# Editing a minibinder against a BolA family regulator

The target is a BolA family transcriptional regulator from Alphaproteobacteria.

Target sequence: MKRKLKIEKIINENINCKLLEVLDVSESHRGHQGFKEGVETHFKILIVSDDFEDVSRLGRQKHLNNLLAKEFKVDLHSVTYQLFTTKEQK

Starting minibinder sequence: MSELDKILEELYKAAYEGDVKAAEEAMDKLKELFKDDPDVELSIEPDEEDDSGIILLTAKIDGELEEFLIYPGRPEMNMPEFVDLLKKRAQ

Modelled complex:
């Protein structure tokens, strides 16, 4: 299974997403630490979910990283997140 | 080595060591370096819940917010993206 699809599955199983966008940005990180030819190593992830109500911005990031911990153990190098409630997005 | 490069190395080292106070000091220097660019806003939030040394670096550039969670011992995870963002803006 491509890592993008695995990430989407993990997030959808654990977070009630109003919006989920998972973008493989590995090619734009060619030459950076962690880049591997033919591997999905770098992602940008946008989530809109009211599950983030009353969770600090830092706490949201930690939660997402914990959900993806197994992928980071293999060769997922970096994820940058945009994590909002519906009120925060608008 | 440029002033920006020196400060970013200082930040990287502090982040690696989990030295939150040193990381905050380096961020203050970055804010000063970019003070004349009104479309650059930088901030740092330490993780205070478990005294972990984890920090969240935030850059709002041209109205676009990006956040970078940095763990002690693993700054290479997201720090390069933060560094590239600032170097690109400074060019």
């Amino acid at each position: 299974m491509k890592r993008k699809l695995k990430i989407e599955k993990i997030i959808n199983e654990n977070i009630n997403c109003k919006l989920l966008e998972v973008l493989d940005v590995s090619e734009s990180h060619r030459g950076h630490q962690g880049f591997k030819e033919g591997v999905e190593t770098h992602f940008k992830i946008l989530i809109v979910s009211d599950d983030f109500e009353d969770v600090s911005r830092l706490g949201r990031q930690k939660h997402l990283n914990n959900l993806l911990a197994k992928e980071f153990k293999v060769d997922l190098h970096s994820v940058t997140y945009q994590l909002f409630t519906t009120k925060e997005q608008k | 080595m440029s002033e920006l490069d020196k400060i970013l190395e200082e930040l990287y080292k502090a982040a690696y060591e989990g030295d939150v106070k040193a990381a905050e000091e380096a961020m203050d220097k970055l804010k000063e370096l970019f003070k004349d660019d009104p479309d650059v806003e930088l901030s740092i939030e330490p993780d205070e819940e478990d005294d972990s040394g984890i920090i969240l670096l935030t850059a709002k550039i041209d109205g676009e917010l990006e956040e970078f969670l940095i763990y002690p011992g693993r700054p290479e995870m997201n720090m390069p993206e933060f560094v590239d963002l600032l170097k690109k803006r400074a060019q």

Every structure and binding outcome here is a computer prediction, and none has been measured.

1. The first step makes two edits in the binder's third strand, L65E and L69V. Leu65 forms a backbone hydrogen bond with the target's Gln82, while Leu69 rests against the target's Leu58, Gln61 and Lys62. For this pair, the model expects binding to fall, and the starting design stays. The variant cannot be placed on the target with confidence. Either the added charge or the smaller hydrophobic side chain could be responsible.

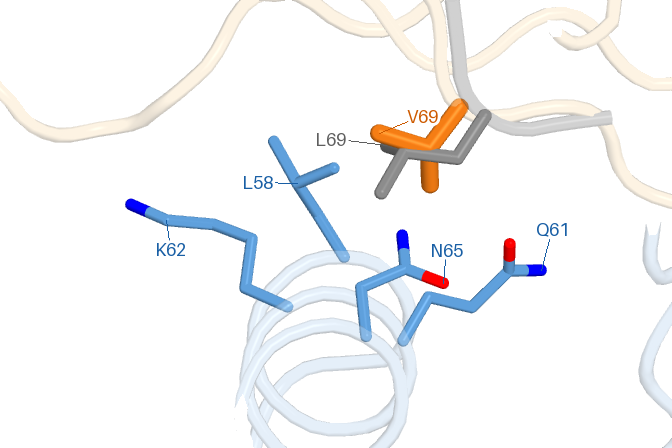
L69V beside the target's Leu58, Gln61, Lys62 and Asn65, with the old side chain in gray, the new one in orange and target residues in blue. The close-ups each come from a single predicted structure, whose polar contacts are dashed; some don't hold up in repeat predictions, and the text doesn't count them.

2. Next come L65Q and E76L. Leu65 has its backbone bond to the target's Gln82, and Glu76, in the binder's third helix, touches the target's Gln33 and His77, with a backbone hydrogen bond to the latter. Here is the call: predicted binding is down, so both edits are dropped. Again, no reliable complex emerges. Leucine may suit those polar neighbors poorly, but its effect cannot be separated from the loss of Leu65.

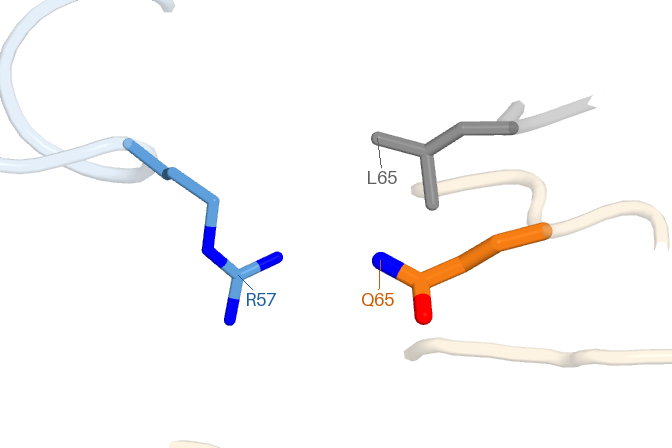
L65Q with the target's Arg57.

3. L69T changes only the leucine that lies against the target's Leu58, Gln61 and Lys62. This variant is predicted to be a worse binder than the starting design and is set aside. The model finds no convincing way to dock it. Threonine is shorter and more polar than leucine, so it probably covers this part of the target's helix less well.

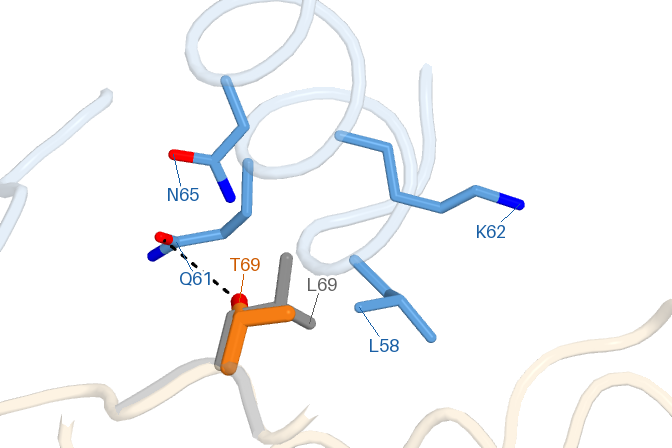
L69T near the target's Leu58, Gln61, Lys62 and Asn65.

4. This step pairs E45I with M77Q. Glu45, in the binder's first strand, only grazes the target's Ser56 and Leu58. Met77, in the third helix, leans on the target's Phe72 and makes a backbone hydrogen bond to its Ser78. The pair gives a stronger predicted hit and becomes the best design so far. Ile45 scarcely reaches Leu58. Gln77 gives up the Phe72 contact, keeps the Ser78 bond and adds a hydrogen bond to the backbone of the target's His77. That bond is a plausible source of the gain, though isoleucine also suits strands, and neither edit is tested alone.

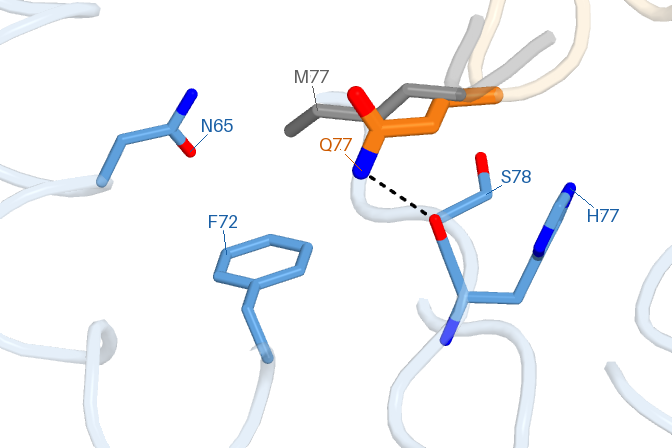
M77Q among the target's Asn65, Phe72, His77 and Ser78.

5. E76D shortens the acidic residue that touches the target's Gln33 and makes a backbone hydrogen bond to its His77. The model expects binding to rise, so the edit joins E45I and M77Q in the best design so far. Asp76 makes the same contacts, which leaves the gain unexplained. Perhaps a shorter side chain with the same charge loses less freedom on binding.

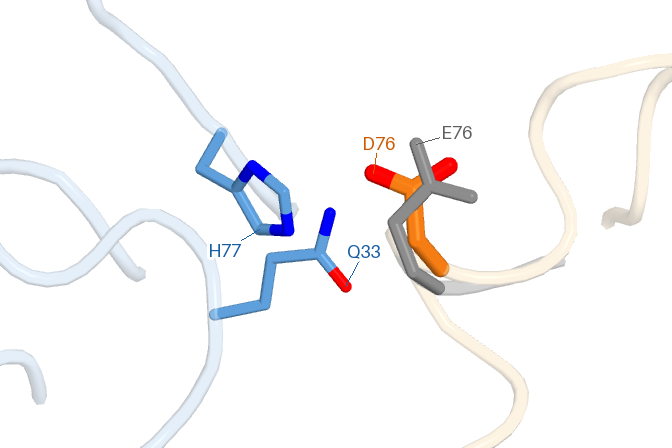
E76D beside the target's Gln33 and His77.

6. L33I alters a residue in the binder's second helix that has no lasting contact with the target. The call here is that predicted binding is flat, and Leu33 stays. Isoleucine makes no steady contact either, and a similar hydrophobic residue away from the interface presumably changes little.

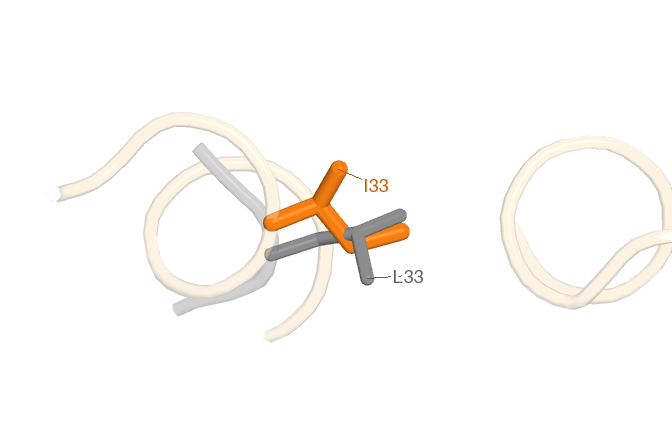
L33I, with no target residue near enough to draw.

7. D76Q puts a longer, neutral amide in place of the aspartate that meets the target's Gln33 and His77. The variant is modelled as a worse binder than the best design so far, so Asp76 remains. Gln76 keeps both contacts, and the binder's Glu81 now touches the target's His29, but Gln77 loses its bond to the His77 backbone. With aspartate ahead of both glutamate and glutamine, a short acidic side chain seems to fit best here.

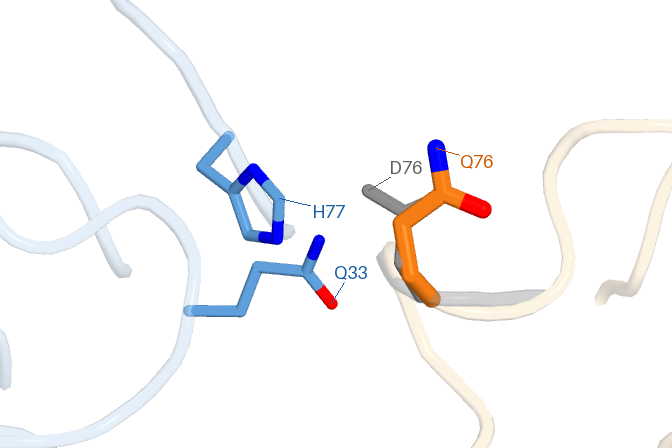
D76Q with the target's Gln33 and His77.

8. L65E and Q77S are tried together. Leu65 has the backbone bond to the target's Gln82, and Gln77 hydrogen-bonds to the target's His77 and Ser78. The result is a weaker predicted hit, and neither edit is kept. Glu65 forms a salt bridge with the target's Arg57 in place of the Gln82 bond, while Ser77 keeps both hydrogen bonds and nestles against His77. The binder's Ile45, Leu69 and Glu81 also pick up contacts. These additions do not explain the decline, and either edit could be the cause.

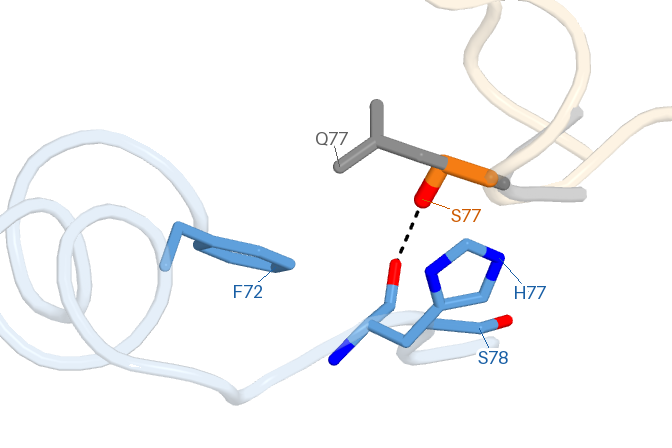
Q77S near the target's Phe72, His77 and Ser78.

9. This step combines L69V and N78V. In the best design so far, Leu69 lies against the target's Gln61 and Lys62, and Asn78, in the third helix, hydrogen-bonds to the target's Ser78. For the two valines, the model expects binding to fall, and they are discarded. Val69 touches the target's Leu58 and Gln61, while Val78 only brushes the target's strand. Two more hydrogen bonds disappear, from the binder's Glu67 to Gln61 and from its Gln77 to the His77 backbone. Valine's side chain cannot replace asparagine's hydrogen bond, a likely cost, although L69V may contribute too.

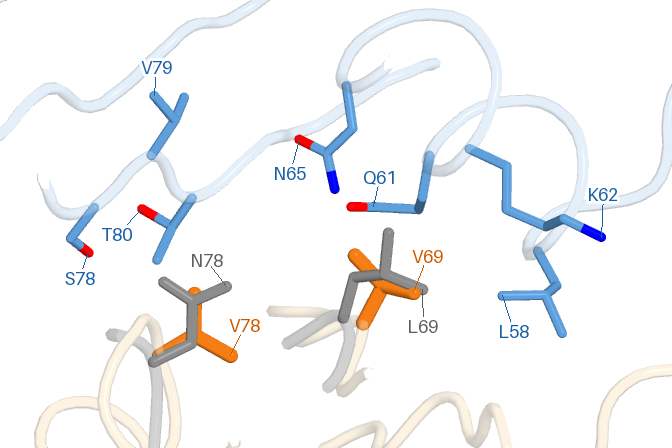
L69V and N78V with the target's Leu58, Gln61, Lys62, Ser78, Val79 and Thr80.

10. E67W replaces a third-strand glutamate that lies along the target's Arg57, forms a salt bridge with it and hydrogen-bonds to the target's Gln61. Here is the call: predicted binding is down, and Glu67 stays. Tryptophan spreads across the target's Arg57, Gln82 and Phe84 but makes neither polar interaction. A broad aromatic surface appears to be a poor trade for a negative charge beside this arginine.

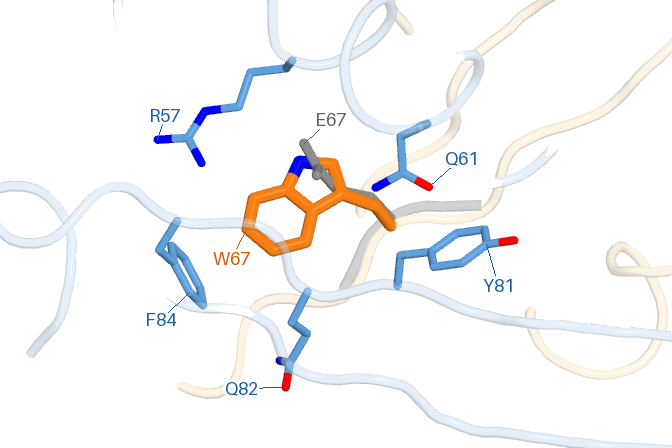
E67W among the target's Arg57, Gln61, Tyr81, Gln82 and Phe84.

11. Q77S now comes alone, replacing the glutamine that bonds to the target's His77 backbone and Ser78. The variant is predicted to bind less well than the best design so far and is not kept. Ser77 touches His77 and retains the backbone bond to Ser78, but this time its hydrogen bond to His77 is missing. New contacts from the binder's Leu69, Asp76 and Glu81 do not compensate. Glutamine's longer reach may make that bond easier to form, though serine manages it in step 8.

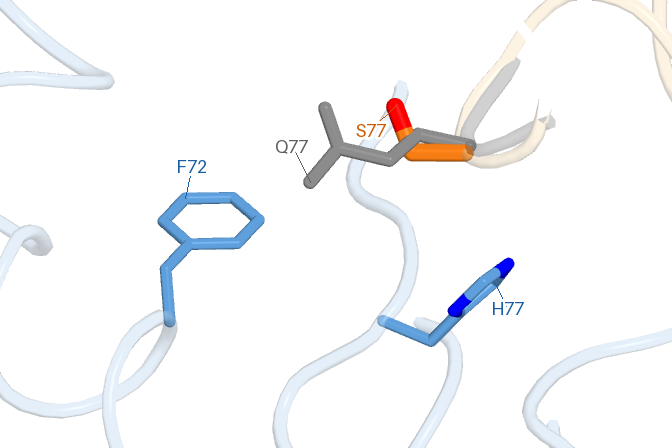
Q77S beside the target's Phe72 and His77.

12. E67D shortens the glutamate that pairs with the target's Arg57 and hydrogen-bonds to its Gln61. This binder is a comparable predicted hit, so the best design so far keeps Glu67. Aspartate preserves only the salt bridge, while the binder's Thr58 gains a hydrogen bond to Arg57. Set beside the tryptophan result, this suggests that charge matters more than length at position 67.

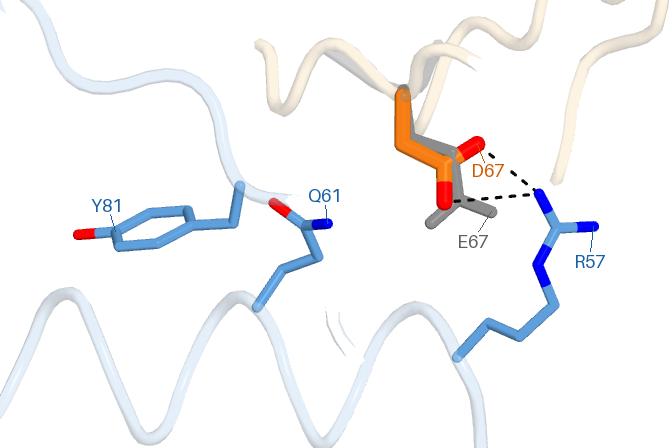
E67D with the target's Arg57, Gln61 and Tyr81.

13. N78S puts a smaller polar residue where the binder's Asn78 hydrogen-bonds to the target's Ser78. The model expects binding to fall sharply, and Asn78 is retained. The new serine hardly reaches its partner, and the binder's Gln77 loses its bond to the target's His77 backbone, although Glu81 gains a contact with the target's Thr80. Neither serine nor valine reproduces asparagine's bond, so its amide probably has the reach and geometry to anchor this stretch of helix.

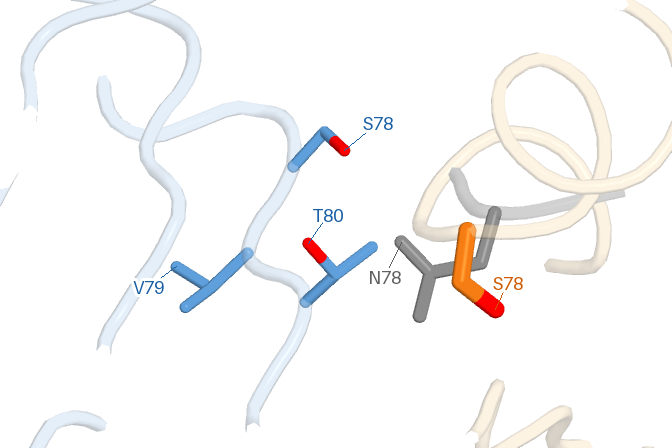
The binder's N78S edit near the target's Ser78, Val79 and Thr80.

14. L56E introduces a charge in the binder's second strand, where Leu56 sits against the target's Arg57, Leu58 and Gln61. The call is that predicted binding is far down, and the edit is dropped. There is no trustworthy bound structure to inspect. Although Arg57 offers an opposite charge, the leucine likely serves as a hydrophobic cover for this helix, and partly burying a carboxylate there would be costly.

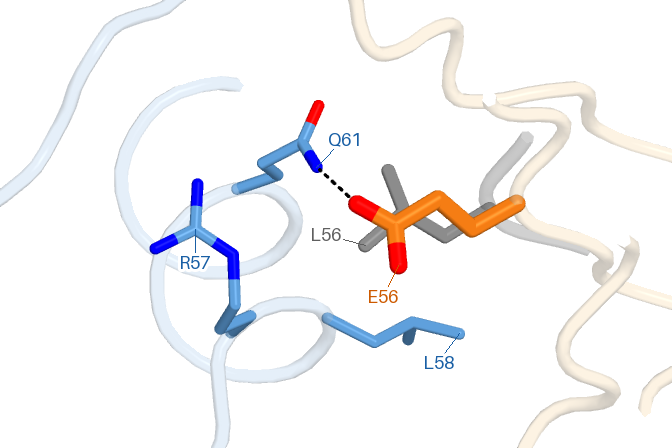
L56E beside the target's Arg57, Leu58 and Gln61.

15. E81D shortens a third-helix glutamate that, in the best design so far, forms a salt bridge with the target's Lys44. The variant is predicted to be a better binder, and the edit is carried forward. Asp81 leaves Lys44 to rest against the target's His29 and hydrogen-bond with it, and the binder's Leu65 gains a contact with the target's Phe84. Glutamate makes the same His29 contacts in the starting design, so the shorter side chain may simply hold that arrangement more steadily.

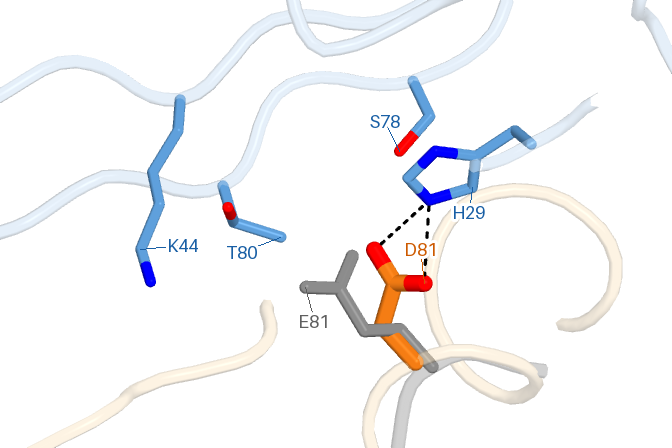
E81D among the target's His29, Lys44, Ser78 and Thr80.

16. D47W changes a binder loop residue that touches the target's Leu58 and forms a salt bridge with its Lys62. This binder is a much weaker predicted hit than the best design so far, and Asp47 stays. Tryptophan lies over the target's Leu58, Gly59 and Lys62 without the salt bridge. The binder's Leu65 and Glu67 also lose their packing against the target's Phe84 and Arg57, respectively. Besides removing the charge, the bulky ring may nudge the binder's sheet out of position.

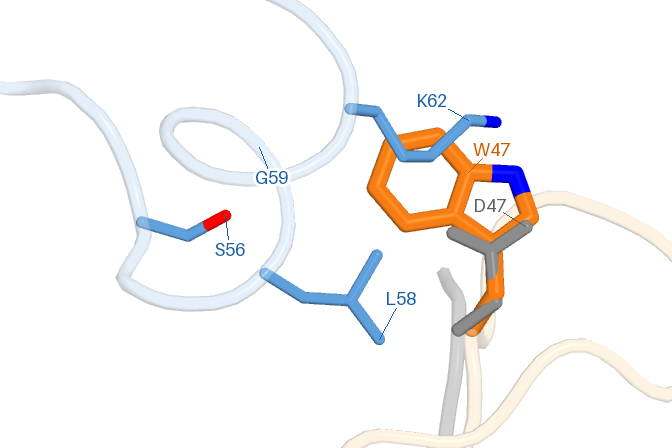
D47W with the target's Ser56, Leu58, Gly59 and Lys62.

The best design overall comes from step 15 and carries E45I, E76D, M77Q and E81D. It is predicted to bind far better than the starting design, and its interface is modelled with confidence.

Final sequence: MSELDKILEELYKAAYEGDVKAAEEAMDKLKELFKDDPDVELSIIPDEEDDSGIILLTAKIDGELEEFLIYPGRPDQNMPDFVDLLKKRAQ

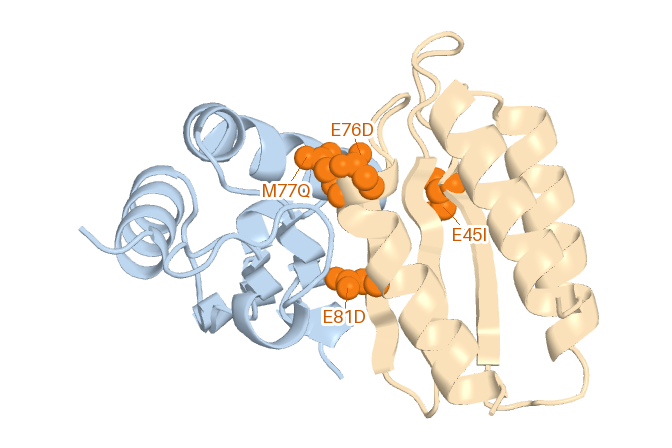
The whole final complex, with the target in pale blue, the binder in pale orange and side chains that differ from the start as orange spheres.

So what does this target want? Along its helix, from Arg57 to Lys62, the predictions favor hydrophobic cover flanked by negative charge. The binder's Leu56 and Leu69 supply the cover, Asp47 pairs with Lys62, and either glutamate or aspartate at position 67 pairs with Arg57. Nearby, the binder's Leu65 meets the target's Gln82 and Phe84, and Phe68 meets the target's Thr80, though Leu65 is never edited alone and Phe68 is never edited at all.

In the binder's third helix, the predictions favor polar side chains of particular lengths: aspartate at 76 beside the target's Gln33, glutamine at 77 for its His77 backbone, asparagine at 78 for its Ser78, and aspartate at 81 for its His29. They argue against glutamate at 56, threonine at 69, tryptophan in place of the acids at 47 and 67, glutamine at 76, and serine at 77 or 78. Several weaker predicted binders gain contacts, so preserving these specific pairings looks more useful than simply touching more of the target.